The binder covers a largely helical patch on the cysteine-rich CPCC domain-containing protein from Paraglaciecola, where exposed hydrophobic side chains lie among polar and basic ones. It is an antibody Fv with a heavy chain (HC) and a light chain (LC), each numbered sequentially as shown. Every structure and binding outcome here comes from computation, and none from measurement.

Target sequence: MSEISGEPATLFACPCCHYRTLTSQGAYEICTVCFWEDDGASEPDDNSSPNHMSVAQGQINFAKFGACDRDMLNHVDPEGKHKYLRASH

Starting Fv: VH: QVQLQQSGPELVRPGVSVKISCKGSGYTFTKYAMHWVKQSHAKSLEWIGVFYLLFGYINYNQKFKGRATMTVDKSSSTAYMELARLTSEDSAIYYCAREPIGINPELYQFYWGQGTSVTVSS VL: DIVLTQSPASLAVSLGQRATISCRASESVKLKDINYLNWFQQKPGQPPKLLISAGSYLASGVPARFIGSGSGTDFSLNIHPVEEDDTAMYFCQQTLSDPYTFGGGTKLEIK

Structure prediction before any mutation:
């Protein structure tokens, strides 16, 4: 990646929590706010193999528990919501 | 003020369906989860399912899956629950209930409609 | 499914005394530091009304004489002092896992 100049001014929104945490889309990057692994699933009914749930289920889990998977609560950055902008939804 | 207004009592024969409505007012209808709960004459409460309107997600209790159908009409802020193939065991009071999405104890409320009595008679 | 067992099924309590209602879950309803357990009051002919959320948080408009306590699998609702208006059914509910489940209820009567 040595020839990439100009840090992306825009981070991409995580499909699960909508916080702009992702440097790319569909590249299996893990969102630091909700711990969602972004495999390119984006529509509510899309199933995400690495997360073992649909996008909608991850969204509900984040809203209810604070992580895309309740078993991953200890892995999320507790300050993450303060470090990133949330996309409007 | 928050209000969940349910449709009136139903008296139906076995084998038919009933569709109950629940009109929400005084709040942003799509920002809350809508639950349906059955209360039998024995006072027991049984969860039928939830519609997470914000996320477009529905989940049913397995005991009702295939018989219960939950829908919403966002334009009228009305939720519906249809129960098919009724038997006498379905005679009960049916409630809609609104739950906030998220965990904030100071804002948490589980607000219930007035209930709809369904009587299945032969 | 998480089964909630309430005890007793009914109790009669004198005015001004303490009523204690127990709710035991078949598995923990605690995740991290939050107990996903509610208590409801239901008076005859009325829908349930939320009293306590998250095991111990008093719902808006509910008198402080309603005290929720416990954690994990063992919870209690204490009412002290008991008043005549407290005659009702009381239910616990867990909201951790689908399906949401309720206890069998406890009937409180004032003697």
């Amino acid at each position: 990646m040595s020839e990439i100049s100009g840090e992306p001014a825009t981070l991409f929104a995580c499909p699960c929590c909508h916080y702009r945490t992702l440097t790319s889309q569909g590249a299996y990057e893990i969102c630091t706010v909700c711990f969602w692994e972004d495999d390119g699933a984006s529509e509510p009914d899309d199933n995400s193999s690495p997360n073992h749930m649909s996008v909608a289920q991850g969204q509900i889990n984040f809203a209810k528990f604070g992580a895309c998977d309740r078993d991953m609560l200890n892995h999320v950055d507790p300050e993450g919501k303060h470090k990133y902008l949330r996309a409007s939804h | 003020q928050v209000q969940l207004q349910q449709s009136g009592p139903e008296l139906v024969r076995p084998g038919v369906s009933v569709k109950i409505s629940c009109k929400g007012s005084g709040y942003t209808f799509t920002k809350y989860a809508m639950h349906w709960v059955k209360q039998s004459h024995a006072k027991s409460l049984e969860w039928i399912g939830v519609f997470y309107l914000l996320f477009g997600y529905i989940n049913y209790n397995q005991k009702f899956k295939g018989r219960a159908t939950m829908t919403v009409d966002k334009s009228s802020s009305t939720a519906y629950m249809e129960l098919a193939r009724l038997t006498s065991e379905d005679s009960a009071i049916y409630y809609c209930a609104r739950e906030p999405i998220g965990i904030n104890p100071e804002l948490y409320q589980f607000y219930w409609g007035q209930g709809t009595s369904v009587t299945v008679s032969s | 499914d998480i089964v909630l067992t309430q005890s007793p099924a009914s109790l009669a309590v004198s005015l001004g005394q303490r009523a204690t209602i127990s709710c035991r879950a078949s598995e923990s309803v605690k995740l991290k530091d939050i107990n996903y357990l509610n208590w409801f009051q239901q008076k005859p002919g009325q829908p349930p009304k939320l009293l306590i959320s998250a095991g111990s948080y008093l719902a808006s408009g509910v008198p402080a004489r309603f005290i929720g306590s416990g954690s994990g699998t063992d919870f209690s609702l204490n009412i002290h002092p008991v008043e005549e208006d407290d005659t009702a059914m009381y239910f616990c509910q867990q909201t951790l896992s689908d399906p949401y489940t309720f206890g069998g209820g406890t009937k409180l009567e004032i003697k």

In the starting model, HC Tyr52, Phe55 and Tyr57 of CDR-H2 gather around target Ile60, while CDR-L1 and CDR-L3 meet target Lys64, Phe65, Arg70 and Leu73. Each mutant is built from and compared with the baseline, the best design up to that point.

## Mutant 1

When introduced into this binder, LC Y36G and LC L96Q are predicted to impair binding severely. In the baseline, LC Tyr36 (CDR-L1) lies against target Lys64 and Phe65, while LC Leu96 (CDR-L3) touches target Phe65 and Arg70 and hydrogen-bonds to the arginine through its backbone. The mutant cannot be placed reliably. Removing a ring and making the leucine polar probably strips hydrophobic cover from target Phe65.

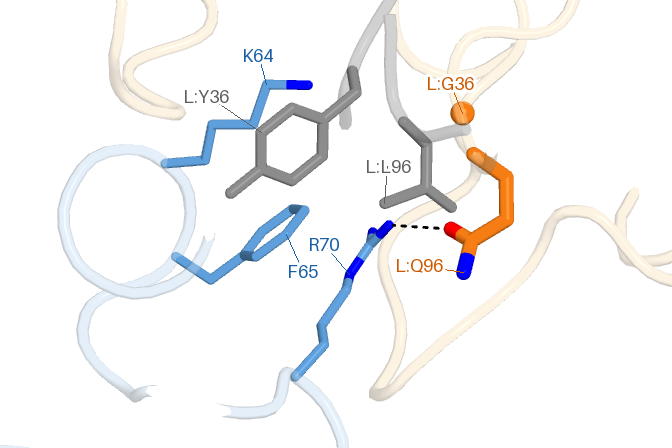
LC L96Q and Y36G near target Lys64, Phe65 and Arg70, with old side chains in gray, new ones in orange and target residues in blue. Each close-up shows one of several predicted models, with close polar atoms joined by dashes; some don't hold up in repeat predictions, and the text doesn't count them.

## Mutant 2

In the calculations, HC Y57W with HC G102Y appears roughly neutral. HC Trp57 (CDR-H2) keeps the contacts with target Gln57 and Ile60 and adds Ala56, but loses the tyrosine's hydrogen bond to Gln57. In CDR-H3, where glycine only grazes target Ala63 and Lys64, HC Tyr102 rests against Ala63 and Arg86 and hydrogen-bonds to the latter. Gains and losses may cancel, and the baseline stands.

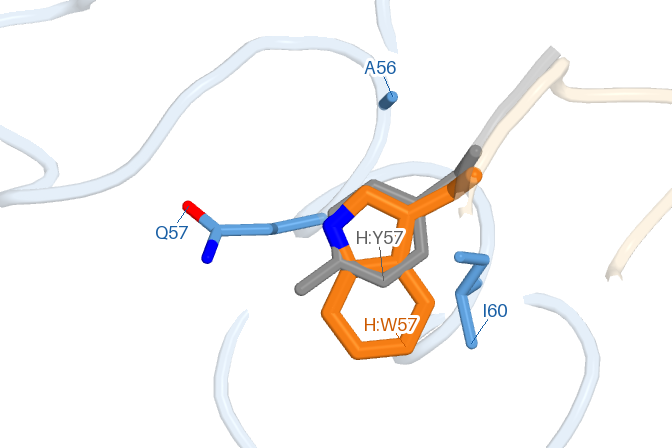
HC Y57W with target Ala56, Gln57 and Ile60.

## Mutant 3

Under LC L31V and LC S97D, the predicted interface becomes stronger. The shorter LC Val31 (CDR-L1) gives up target Leu73 but retains Phe65 and Arg70. In CDR-L3, the serine's hydrogen bond to target Arg70 becomes a salt bridge from LC Asp97. Charge pairing is a plausible source of the gain, although the mutations are not separated. Both enter the baseline.

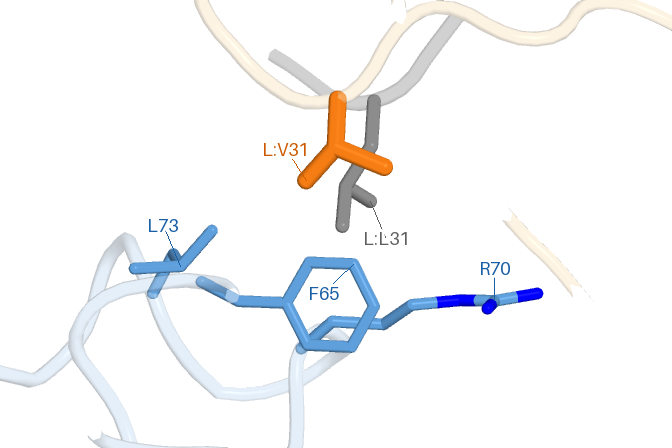
LC L31V with target Phe65, Arg70 and Leu73.

## Mutant 4

Against the target, HC F55Y, HC I101L and HC N104D make for a better predicted binder. HC Tyr55 lies against target Gln59 and Ile60 just as phenylalanine does. In CDR-H3, HC Leu101 brushes target Lys64 as well as Ala63, and position 104 has no persistent contact before or after. These small differences do not explain the gain. All three mutations are carried forward.

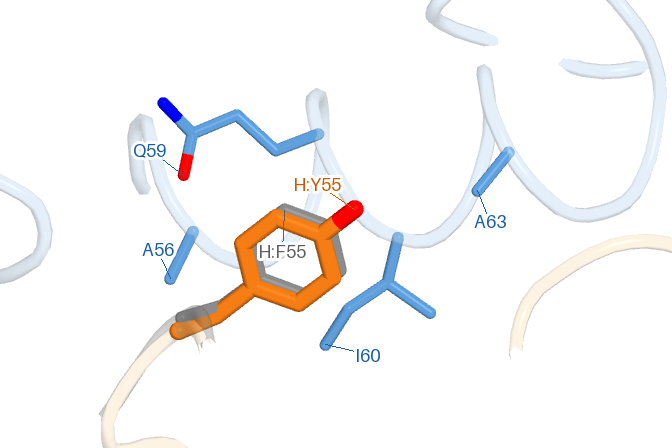
HC F55Y with target Ala56, Gln59, Ile60 and Ala63.

## Mutant 5

In models of the complex, the variant with HC Y55H and LC Y100D binds far less favorably than the baseline. No dependable binding mode emerges. Histidine offers a smaller, more polar ring to target Gln59 and Ile60. LC Tyr100 (CDR-L3) hydrogen-bonds to target Lys64, and aspartate, despite its complementary charge, may be too short to substitute. The baseline is unchanged.

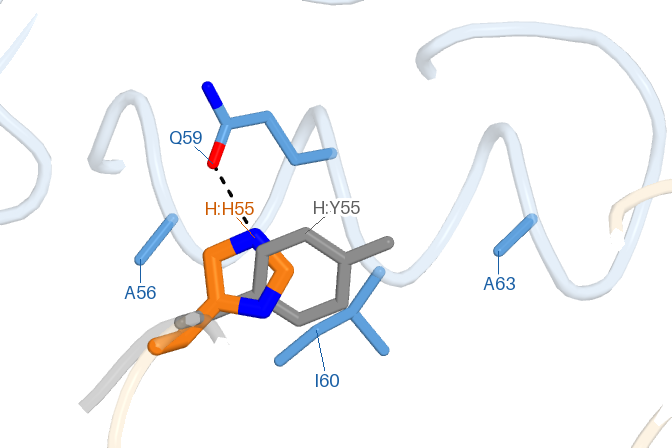
HC Y55H with target Ala56, Gln59, Ile60 and Ala63.

## Mutant 6

Introduced together, HC L101E, LC L96Q and LC Y100W are expected to impair binding greatly. The mutant has no reliable placement and is set aside. It puts a charge where HC Leu101 skims target Ala63 and Lys64, a polar amide beside target Phe65, and an indole in place of the phenol that bonds to target Lys64. Any of these could be responsible.

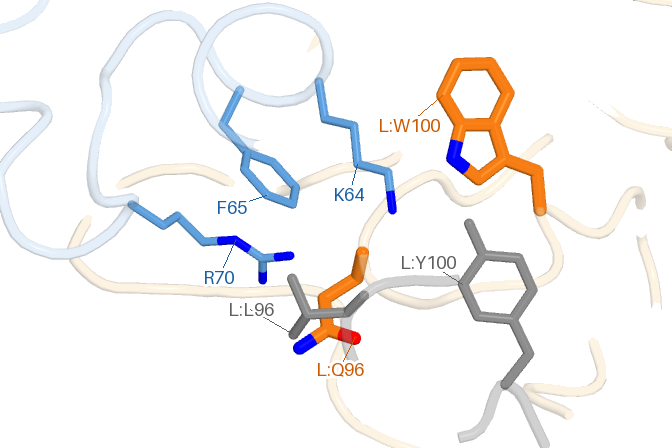
LC L96Q and Y100W with target Lys64, Phe65 and Arg70.

## Mutant 7

By prediction, HC Y52G with LC L96Y appears to compromise binding badly. The Fv adopts a different pose, in which neither new residue holds on to the target. Glycine removes the ring that meets target Ile60, and tyrosine may be too bulky for the leucine's place beside target Phe65 and Arg70. Neither mutation is kept.

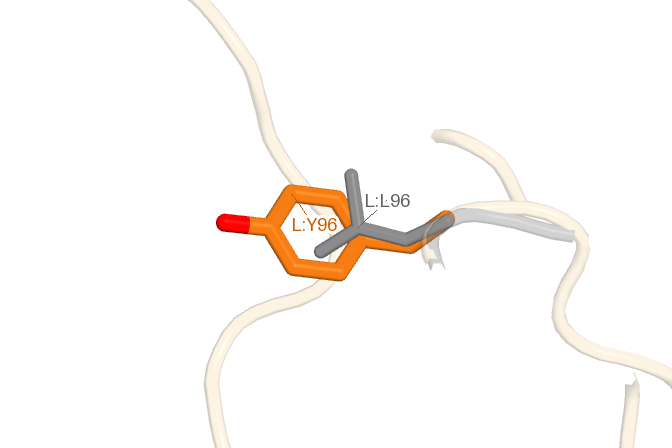
LC L96Y, with the old binder laid onto the new pose and no target residue near enough to draw.

## Mutant 8

Under HC Y57W and LC Y36W, the computed interface becomes much weaker. Both tryptophans keep their nonpolar contacts, yet hydrogen bonds disappear. In this baseline, HC Tyr57 bonds to target Gln57 and LC Tyr36 to the backbone of target Lys64. Since Y57W is tolerated in mutant 2, suspicion falls on LC Y36W, although HC G102Y may have compensated there. Both tyrosines stay.

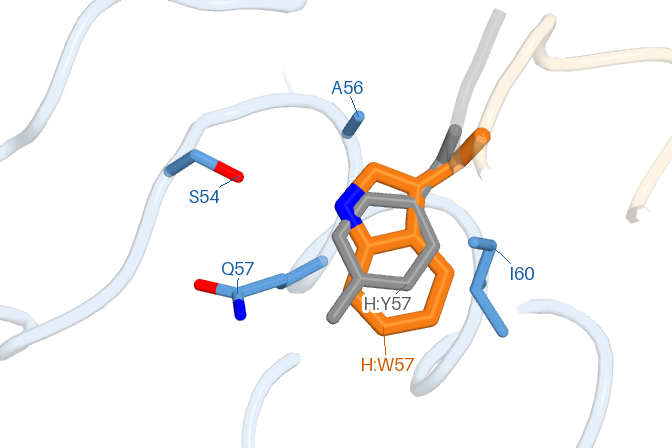
HC Y57W with target Ser54, Ala56, Gln57 and Ile60.

## Mutant 9

HC I103L, LC K32P and LC L96A make for a far worse predicted binder. HC Leu103 (CDR-H3) adds target Phe65 to its Lys64 contact, and LC Pro32 (CDR-L1) engages target Leu73 more fully than lysine does. However, LC Ala96 keeps only the backbone bond to target Arg70, the pose shifts, and LC Tyr36 no longer rests against target Lys64. The truncated leucine may be too short to seat the light chain. The baseline stands.

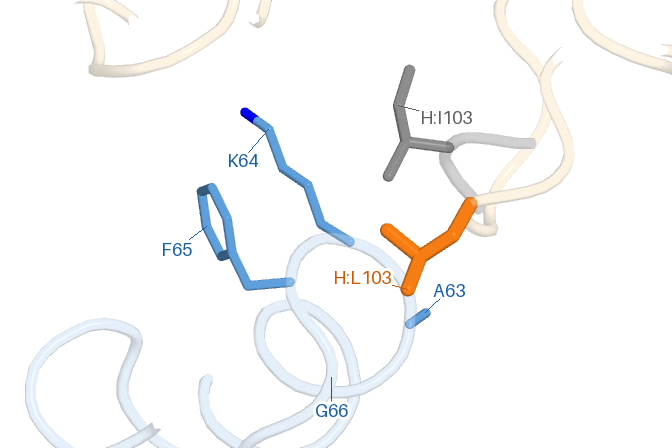
HC I103L with target Ala63, Lys64, Phe65 and Gly66.

## Mutant 10

In the modelled complex, the variant with HC K31D and HC P100N binds more favorably than the baseline. Neither position, in CDR-H1 and CDR-H3 respectively, contacts the target consistently before or after. Nearby, however, HC Leu101 settles against target Ala63, HC Gly102 forms a backbone-to-backbone hydrogen bond with it, and HC Ile103 meets target Phe65. Replacing proline may free the loop, while aspartate may suit the basic patch. Both mutations join the baseline.

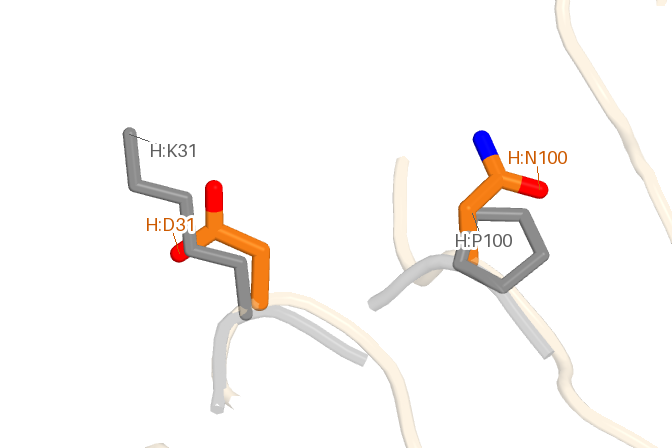
HC K31D and P100N, with no target residue near enough to draw.

## Mutant 11

When placed in this binder, HC L101W and LC L96E are predicted to impair binding severely. The mutant finds no trustworthy pose and is dropped. Tryptophan may crowd the spot where HC Leu101 meets target Ala63. Glutamate could in principle pair with target Arg70, but it brings a charge beside target Phe65 and next to the already acidic LC Asp97.

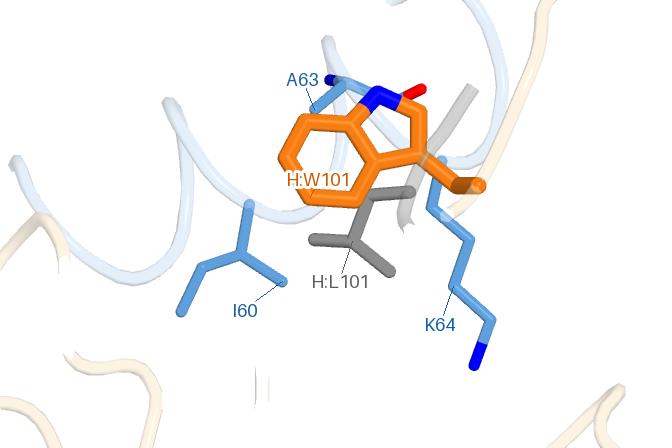
HC L101W, laid onto the earlier design's pose, with target Ile60, Ala63 and Lys64.

## Mutant 12

In the calculations, HC Y57F with LC T95E appears to compromise binding heavily. HC Phe57 still touches target Ala56, Gln57 and Ile60 but lacks the hydroxyl that bonds to Gln57. LC Glu95 (CDR-L3) preserves the backbone hydrogen bond to target Lys64 without gaining a salt bridge. The contacts hardly account for so large a loss, since mutant 2 tolerates losing the same bond. The baseline is retained.

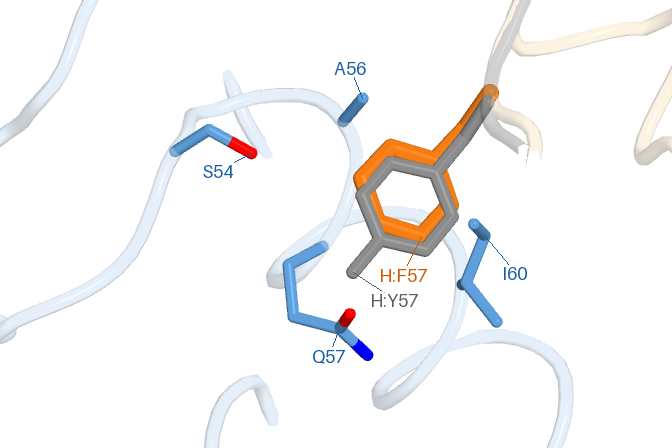
HC Y57F with target Ser54, Ala56, Gln57 and Ile60.

## Mutant 13

Under HC Y57L and LC Y36H, the predicted interface becomes weaker. HC Leu57 keeps the same neighbors but cannot hydrogen-bond to target Gln57. LC His36 holds target Phe65 while losing both the side-chain contact and the backbone bond with target Lys64, perhaps for lack of reach. A contact gained between LC Val31 and target Phe65 does not make up the difference, and the baseline stays.

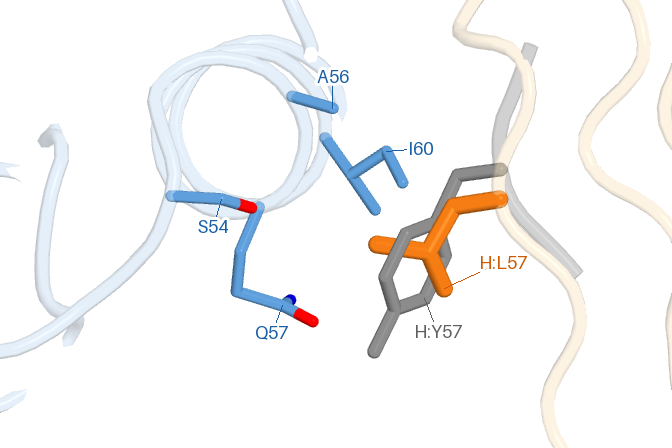
HC Y57L with target Ser54, Ala56, Gln57 and Ile60.

## Mutant 14

Against the target, HC Y55T and LC L96Q make for a much poorer predicted binder. Threonine probably covers target Gln59 and Ile60 less well than tyrosine, and glutamine again puts a polar group beside target Phe65. Like the other mutants carrying LC L96Q, this one cannot be positioned with confidence, though that mutation is never tested alone. It is not carried forward.

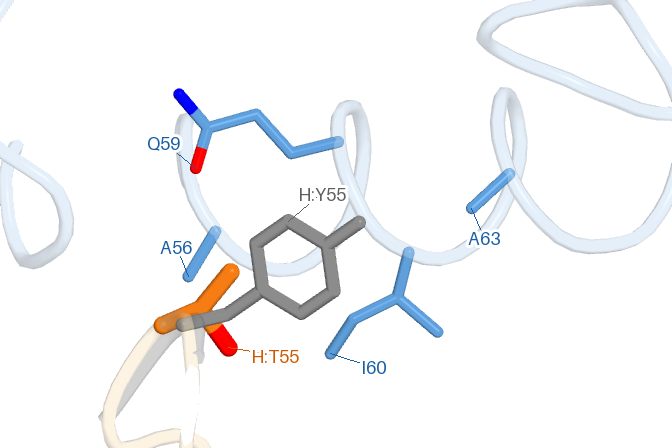
HC Y55T, laid onto the earlier design's pose, with target Ala56, Gln59, Ile60 and Ala63.

## Mutant 15

In models of the complex, the variant with HC Y55M and LC L96M binds about as favorably as the baseline. HC Met55 keeps target Gln59 and Ile60 and adds Ala56. LC Met96 stays against target Arg70 but loses Phe65 and the backbone bond. LC Val31 picks up target Phe65, while LC Tyr36 loses its packing with target Lys64. Flexible, nonpolar methionine seems an adequate stand-in at both positions, but the baseline is kept.

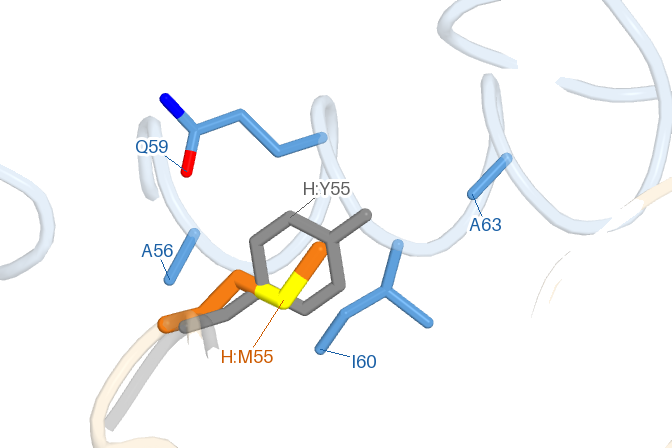
HC Y55M with target Ala56, Gln59, Ile60 and Ala63.

## Mutant 16

Introduced together, HC Y55F, HC I103P and LC Y36F are expected to impair binding greatly. HC Phe55 adds target Ala63, but HC Pro103 leaves target Phe65 and only skims Ala63 and Lys64. LC Phe36 keeps its ring contacts without the bond to the target Lys64 backbone, and HC Tyr57 no longer lies against target Gln57. The missing LC hydroxyl and a constrained CDR-H3 may both contribute. None is adopted.

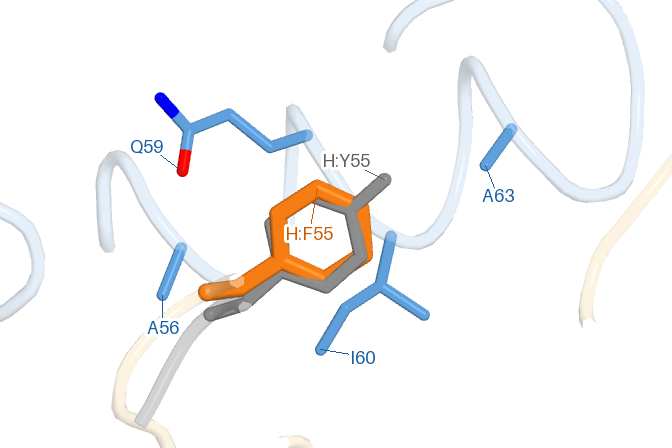
HC Y55F with target Ala56, Gln59, Ile60 and Ala63.

## Mutant 17

By prediction, HC Y55F with LC D97S appears to compromise binding. Both restore starting residues. HC Phe55 again adds target Ala63, while LC Ser97 reduces the salt bridge with target Arg70 to a hydrogen bond. LC Tyr36 also loses its bond to the target Lys64 backbone. The result agrees with a useful charge pair but does not isolate it, and the baseline stands.

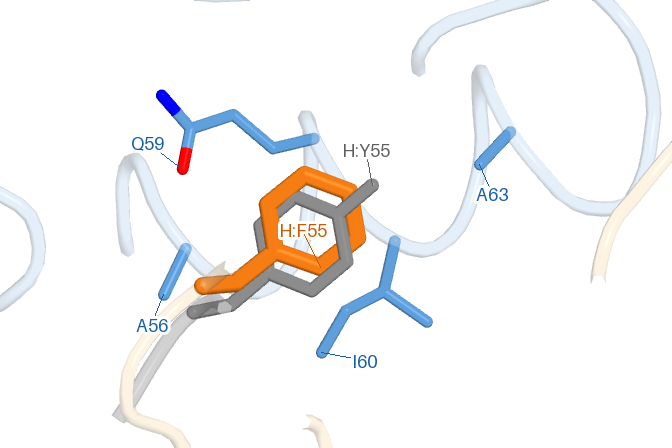
HC Y55F with target Ala56, Gln59, Ile60 and Ala63.

## What the target wants

The best design is mutant 10, which carries HC K31D, F55Y, P100N, I101L and N104D with LC L31V and S97D. It is predicted to bind far better than the starting Fv, and its interface is modelled with moderate confidence.

Final Fv: VH: QVQLQQSGPELVRPGVSVKISCKGSGYTFTDYAMHWVKQSHAKSLEWIGVFYLLYGYINYNQKFKGRATMTVDKSSSTAYMELARLTSEDSAIYYCARENLGIDPELYQFYWGQGTSVTVSS VL: DIVLTQSPASLAVSLGQRATISCRASESVKVKDINYLNWFQQKPGQPPKLLISAGSYLASGVPARFIGSGSGTDFSLNIHPVEEDDTAMYFCQQTLDDPYTFGGGTKLEIK

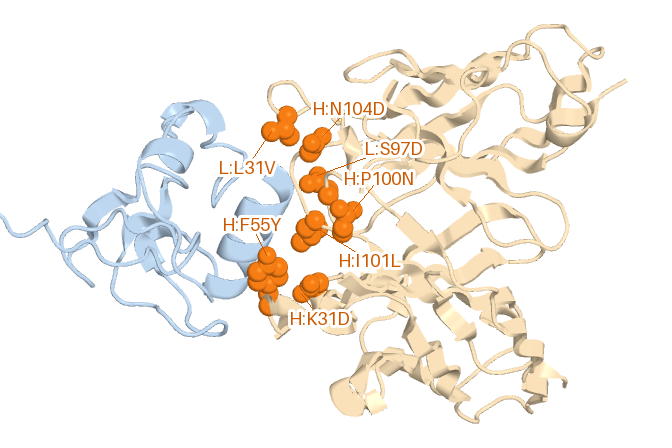
The final complex, with the target in pale blue, the binder in pale orange and side chains that differ from the start as orange spheres.

The predictions favor hydrophobic cover for target Ile60 and Phe65, combined with polar partners for target Gln57, Lys64 and Arg70. Around Ile60, this means tyrosines at HC 52, 55 and 57, the last bonding to Gln57, with methionine apparently tolerated at 55. In CDR-H3, it means aliphatic residues at HC 101 and 103 and a backbone free to bond with target Ala63.

On the light chain, the models favor tyrosines at 36 and 100 and the backbone of Thr95 as hydrogen-bond partners for target Lys64. Beside target Arg70, they favor valine at LC 31, aspartate at LC 97 and a medium-sized nonpolar residue at LC 96, where leucine also covers Phe65.

Because mutations always come in groups, individual attributions remain inferences. Even so, the predictions argue against polar, charged, very small or aromatic residues at LC 96, against replacing LC Tyr36 or Tyr100, and against small or polar substitutes for the CDR-H2 rings.